The starting design was a 75-residue minibinder modelled against the nucleoid-associated protein H0U53_06880 from Actinomycetota.

Target sequence: MQRMMKEAQKMAAEMAKAQEGLADIEVEGSAGGGAVKVVCSADLRILSITISPDAFDGPPDADDIEILGDTVTAAVNDALDKGRAEQEKAMGPIAGGMGGLGLPGT

Starting design: SPTLEEAAVRLAAALKKANAGPSKETFKEILEMVEYFIAVMKENGIELKKPSTVNVKKGEEPKAIAKELLAQLEN

Structure prediction before any mutation:
């Protein structure tokens, strides 16, 4: 009982440390050939959005604004997908020790 | 323009909100405020000449973040 409790506490501490480290891991998503870039942390907090002149050409009409909105959405989703991948990368060894992720023979 | 300044403040506030409390709602607000800010820029005849970045900095209020964004547009 006490040995299992100590090992459980050690694993919980390792998970808490990995969780804290997520805030320091930054990823960048992009869309529109780089016209919109989003930086987020691996704990999925948006840190910045960059919009480049390539996002549009001259004064936009309603269609250009809709395309920009789609591009921003795609860039945010790309950043979030990469952030989730970093979460899996950081937490995978810990979860694998609990019988989780052995993929791909990790 | 007061309208452009307001749009920049709203965008900065939305970004700061999403940073502090990420959620589907706060991300939706960012998307809406980006579209609004760009629409207002173009209504005022302002063109992006180089990439413009909205950065969330610890301790900065939305007005300060917006001021930095607007300064980028003047260059």

The binder laid a short strand alongside a strand of the target, its S52, V54 and V56 forming backbone hydrogen bonds with target I51, I49 and L47. Its first helix rested near target R45, I46 and I49, while its second ran from target I46 and L80 at one end to F56, P60 and I65 at the other.

All structures, and all judgments of whether binding rose, fell or held, were computed rather than measured. Each mutant was compared with its parent sequence, the best design up to that point.

## Mutant 1: F27S

With F27S, the binder's predicted affinity fell sharply. Binder F27, in the second helix, had packed against target I46 and L80, and the mutant could not be placed reliably. In this background, serine probably left that hydrophobic patch poorly covered.

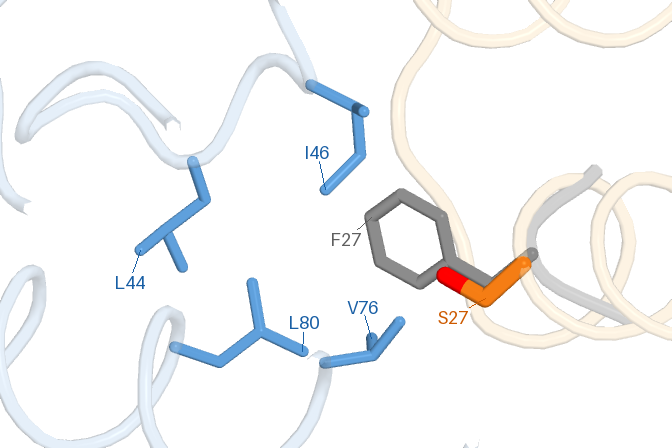
F27S laid onto the parent's pose near target I46 and L80, with the old side chain gray, the new one orange and target residues blue. Throughout, dashed lines are the polar contacts of just the one model drawn; the text goes by what most predictions agree on, which may be fewer bonds.

## Mutant 2: P22E and F27I

In a word, the prediction for P22E with F27I was worse, and by a wide margin. Binder P22 had rested on target L44, and F27 on target I46 and L80. No dependable complex emerged. Either the new charge beside a leucine or the loss of the aromatic ring could have been responsible.

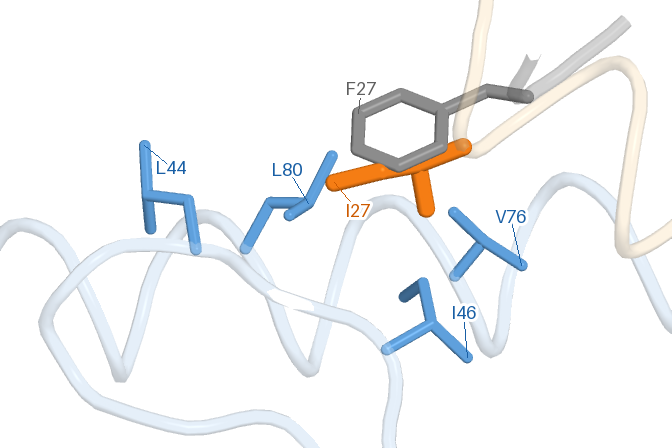
F27I superimposed on the parent's pose, with target L44, I46, V76 and L80.

## Mutant 3: K42V

The interface of K42V was predicted to be far poorer than that of the parent sequence. Binder K42 had reached from the second helix to target P60. Valine is shorter and less suited to a helix, either of which may have mattered, but the mutant's position was too uncertain to tell.

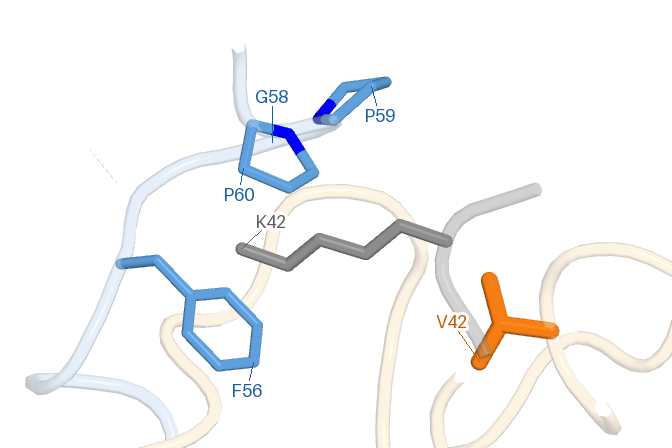
K42V laid onto the parent's pose beside target F56, P59 and P60.

## Mutant 4: P51K

The binder was altered by P51K, and its modelled grip loosened greatly. Binder P51, just before the strand, had lain against target S52 and P53. The mutant had no well-defined placement. Proline restricts the backbone and may have held the strand ready for pairing.

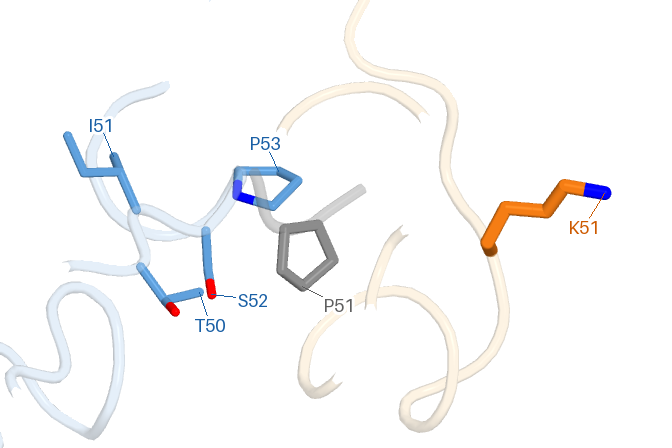
P51K overlaid on the parent's pose near target T50, I51, S52 and P53.

## Mutant 5: L48A

The computed verdict on L48A was greatly reduced binding. From its loop, binder L48 had nestled against target I51, P53 and F56. Alanine probably fell short of this nonpolar cluster, although there was no trustworthy model of the complex to confirm it.

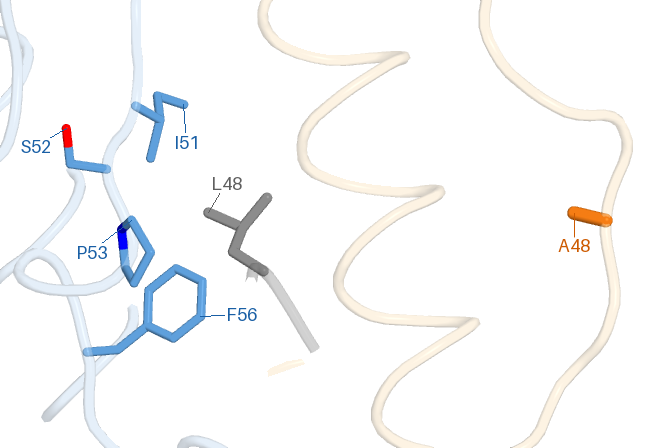
L48A set on the parent's pose, facing target I51, P53 and F56.

## Mutant 6: L31N

For the binder carrying L31N, predicted association was strongly disfavored relative to the parent sequence. Binder L31 had only grazed target V72 and T73, and the mutant found no convincing fit. Such light contacts did not explain so large a loss.

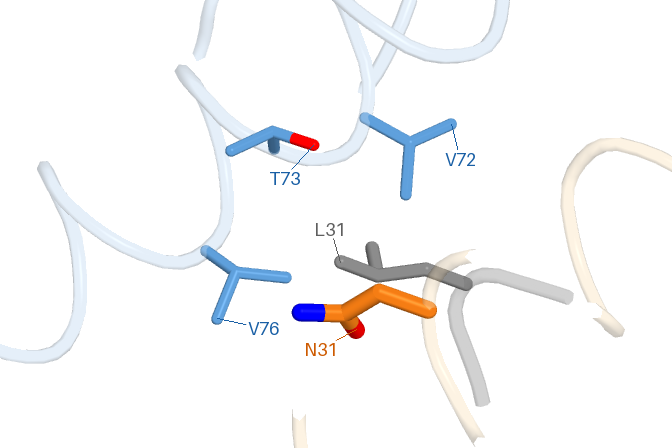
L31N laid onto the parent's pose opposite target V72, T73 and V76.

## Mutant 7: P51Y

When the binder carried P51Y, its expected affinity dropped steeply. The proline that had met target S52 and P53 was gone, and the binding geometry became uncertain. Tyrosine and lysine are very different yet fared alike, suggesting that the compact, rigid proline ring was what mattered.

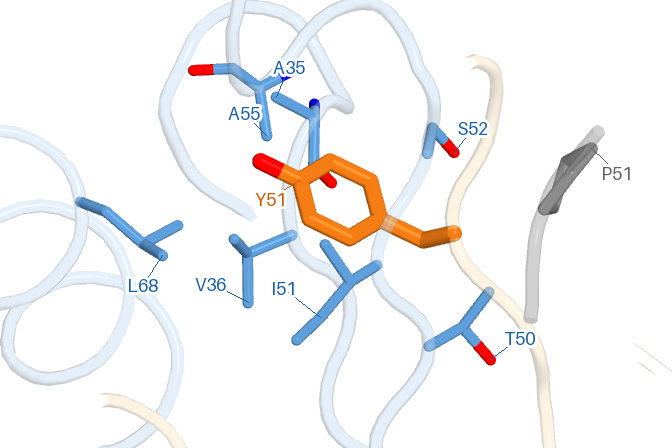
P51Y superimposed on the parent's pose, with target V36, T50, I51 and S52.

## Mutant 8: P22W

The forecast for P22W came down to two words: much worse. Binder P22 had touched target L44 from the loop between the helices, whereas tryptophan gave no reliable arrangement. Its bulk, or the loss of proline's backbone constraint, may have disturbed the turn.

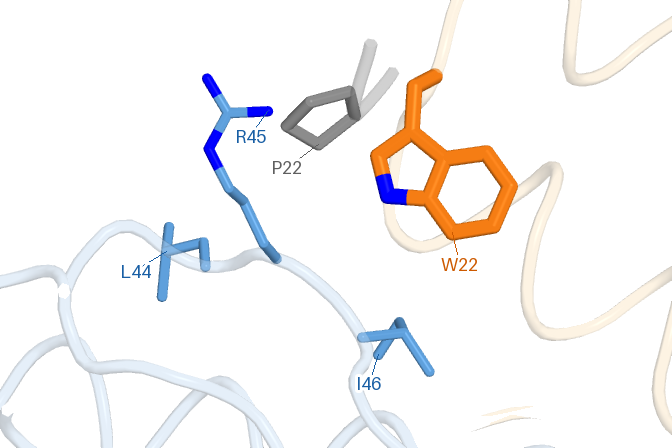
P22W overlaid on the parent's pose beside target L44, R45 and I46.

## Mutant 9: K50S

Against the target, K50S was computed to form a far weaker interface than the parent sequence. Binder K50 had merely brushed target I51 and P53, and the mutant could not be positioned with confidence. The contacts left this result unexplained.

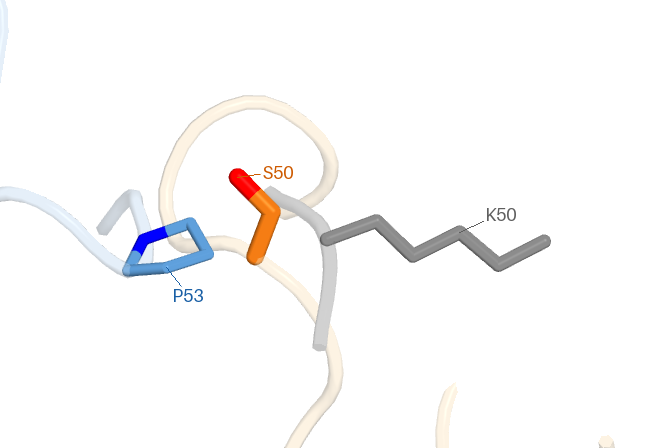
K50S laid onto the parent's pose near target P53.

## Mutant 10: S52L

The mutation S52L tightened the binder's predicted grip considerably. Leucine kept the backbone hydrogen bond that serine had made with target I51. Elsewhere, binder N19 gained packing against target R45, while binder L15 lost target I49 and binder A20 lost its hydrogen bond to R45.

These shifts did not readily account for the size of the gain. Leucine may have steadied the start of the strand. S52L was carried forward into the parent sequence.

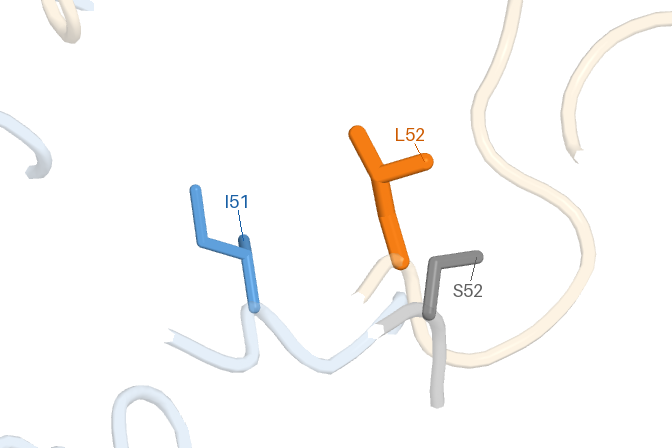
S52L beside target I51.

## Mutant 11: N19R

For N19R, the verdict was reduced binding in the model. Binder N19, in the first helix, had hydrogen-bonded to the backbone of target I46. Arginine kept the packing and main-chain hydrogen bond with target R45 and added contact with target L47, but gave up the bond to I46. Among other shifts, binder L15 moved from target I46 to I49. The short amide probably suited the target's backbone better than a long cationic side chain did.

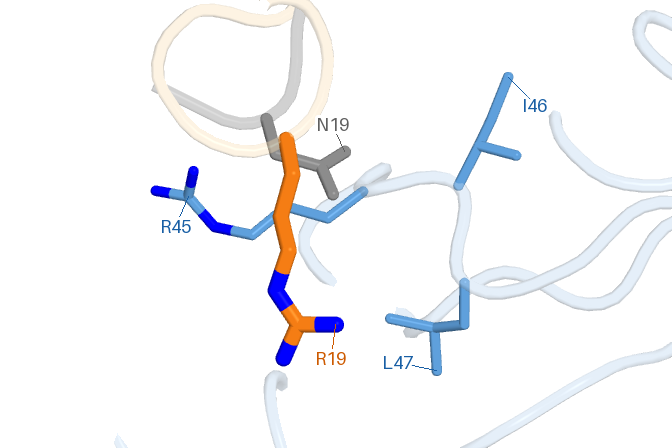
N19R with target R45, I46 and L47.

## Mutant 12: N19F

With N19F, association was predicted to be far less favorable than for the parent sequence. Like arginine, phenylalanine retained target R45 and reached L47 but lost the hydrogen bond to I46, and binder L15 again traded target I46 for I49. Together, the two mutants suggested that added packing could not repay the loss of a well-placed polar contact.

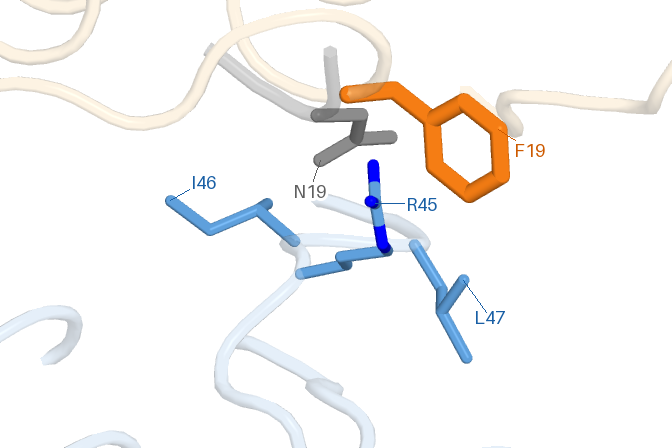
N19F against target R45, I46 and L47.

## Mutant 13: N19L and K42R

Given both N19L and K42R, the binder lost much of its predicted affinity. In the parent sequence, K42 had hydrogen-bonded to the backbone of target P60 and leaned on target P60 and D61. The mutant yielded no credible complex. Leucine cannot reproduce the side-chain hydrogen bond from binder N19 to target I46, but the effects of the two mutations could not be separated.

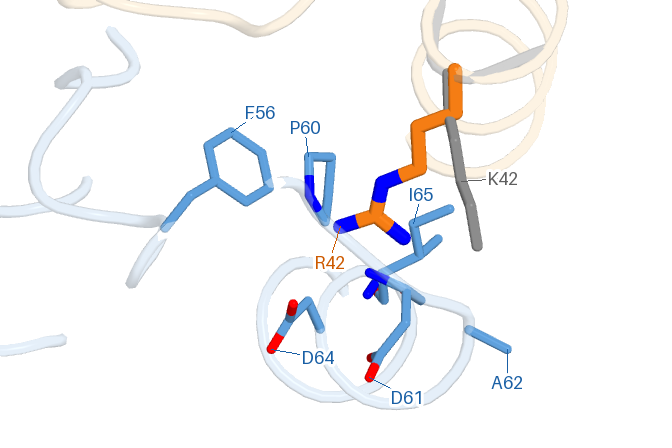
K42R laid onto the parent's pose near target F56, P60, D61 and I65.

## Mutant 14: L15I

Summed up in a word, the prediction for L15I was better. Binder L15 had contacted target I46, whereas isoleucine spanned both I46 and I49. Its different branching apparently fitted this hydrophobic face of the strand more closely. Binder V34 also gained target L68, binder L31 shifted from target V72 and T73 to G69, and binder L48 lost target F56. L15I joined S52L in the parent sequence.

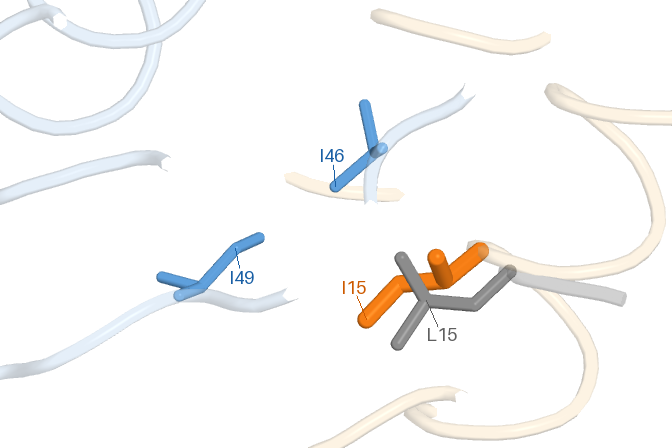
L15I alongside target I46 and I49.

## Mutant 15: F27S and L31G

The interface formed with F27S and L31G was predicted to be better than that of the parent sequence. Binder F27 had covered target I46, V76 and L80. Serine kept V76, hydrogen-bonded to target N77 and made a backbone hydrogen bond to target T73. Binder L31 had pressed on target G69, while glycine only skimmed G69, V72 and T73. Binder P22 gained target L44 and L80, and binder I30 gained V76, although binder E35, K42 and L48 each lost some packing.

Shrinking both side chains may have let the second helix settle closer to the target, where serine could find polar partners. F27S alone had fared very badly, but that mutant also lacked S52L and L15I, so the reversal could not be assigned to L31G alone. Both mutations were carried forward.

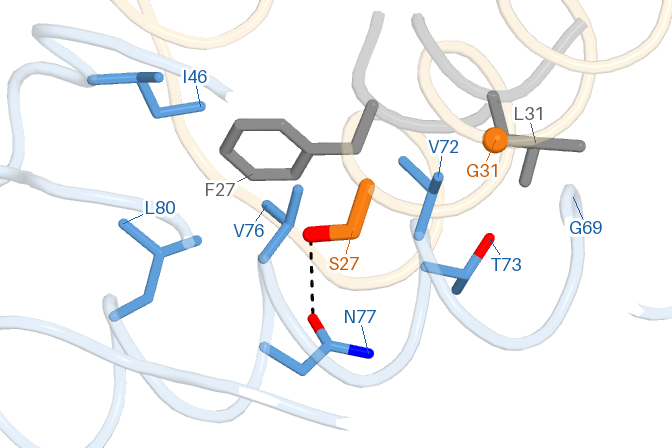
F27S and L31G facing target G69, V72, T73, V76, N77 and L80.

## Mutant 16: L52F

Altering the binder by L52F left its modelled grip about as it was. Phenylalanine preserved the backbone hydrogen bond with target I51 and added packing on that residue. Binder P51 gained target S52, while binder A39 lost target I65. The larger side chain brought no evident advantage, and the parent sequence kept leucine.

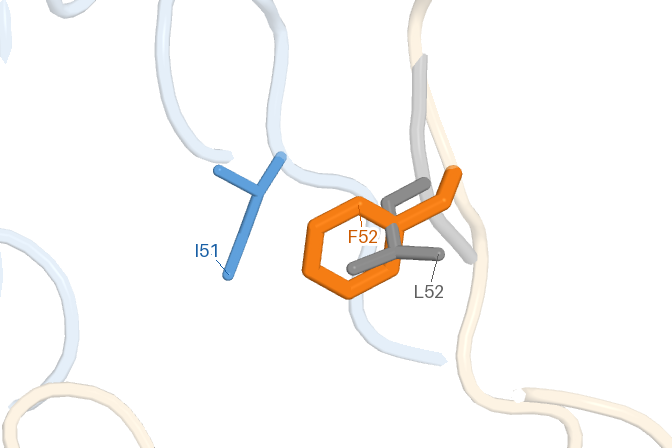
L52F next to target I51.

## Mutant 17: V56Y

The computed verdict on V56Y was essentially unchanged binding. Valine and tyrosine made the same backbone hydrogen bond with target L47, and no other contact shifted. This position seemed to act mainly through its backbone, and valine was retained.

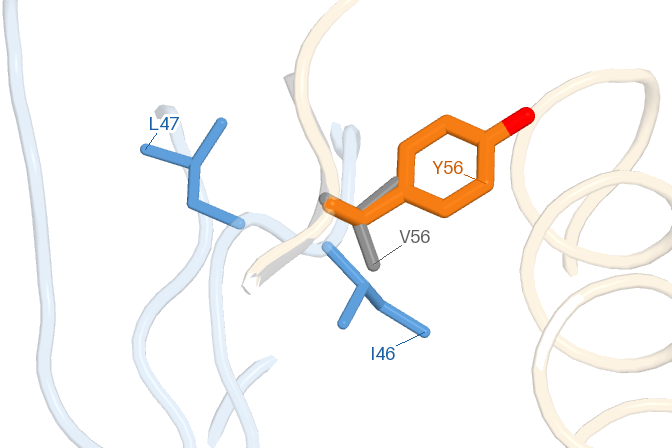
V56Y near target I46 and L47.

## Mutant 18: G31A and K50G

For the binder carrying G31A and K50G, predicted association was about on par with the parent sequence. Alanine packed against target G69, V72 and T73, which glycine had scarcely reached, and binder position 50 stayed at the fringe of target I51 and P53. Binder E35 gained target G69, but binder S27 lost its hydrogen bond to T73, and binder I30 and V34 lost target V76 and I51, respectively. Gains and losses may have cancelled. Neither mutation was kept.

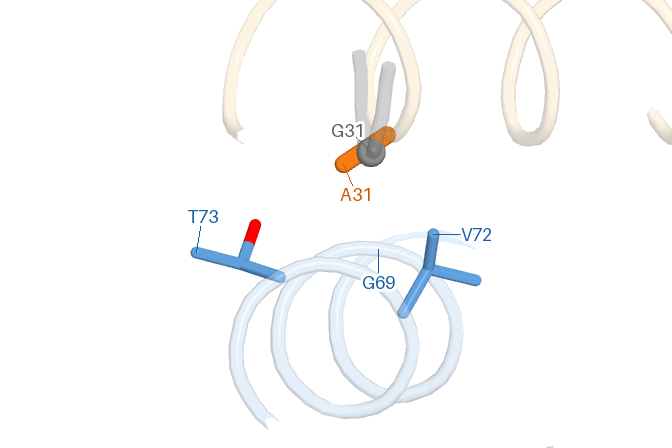
G31A opposite target G69, V72 and T73.

## The final design and the target's preferences

The best design of the series carried L15I, F27S, L31G and S52L. It was predicted to bind far better than the starting design, and its interface was modelled with confidence.

Final design: SPTLEEAAVRLAAAIKKANAGPSKETSKEIGEMVEYFIAVMKENGIELKKPLTVNVKKGEEPKAIAKELLAQLEN

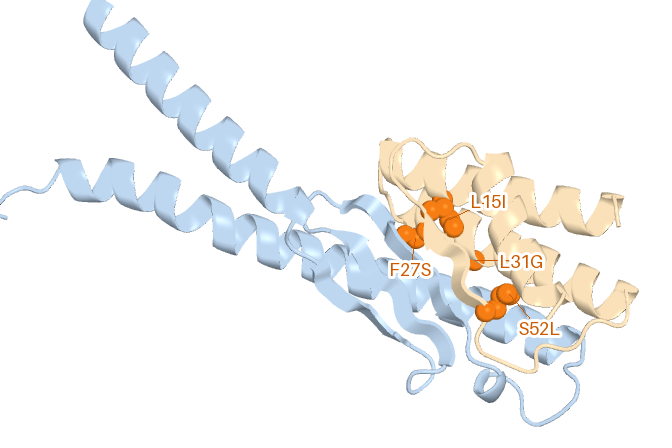
The whole final complex, with the target pale blue, the binder pale orange and the side chains that differ from the start as orange spheres.

The predictions favored a binder whose strand paired with target L47, I49 and I51 through the backbone of positions 56, 54 and 52. Position 52 did best with a large hydrophobic residue, leucine or phenylalanine, while position 56 accepted valine or tyrosine. In the preceding loop, the models preferred L48 and P51, both lying against target P53. In the first helix, they favored isoleucine at 15 to span target I46 and I49, and asparagine at 19 to bond with the backbone of I46.

Along the second helix, the preferred combination was serine at 27, bonding to target T73 and N77, with a very small residue at 31. Around this pair, binder P22, I30, V34 and I38 covered nonpolar target residues, including L44, L80, V76, V72, L68 and F56.

The predictions argued against replacing binder N19 with a bulky residue, giving up P22 or P51, trimming L48 to alanine, or placing asparagine at 31 or valine at 42. Other warnings depended on the setting. Serine at 27 was very costly alone in the starting design yet belonged to the best one, and serine at 50 was very costly there although glycine was later tolerated alongside G31A. Such positions were best judged together with the rest of the sequence.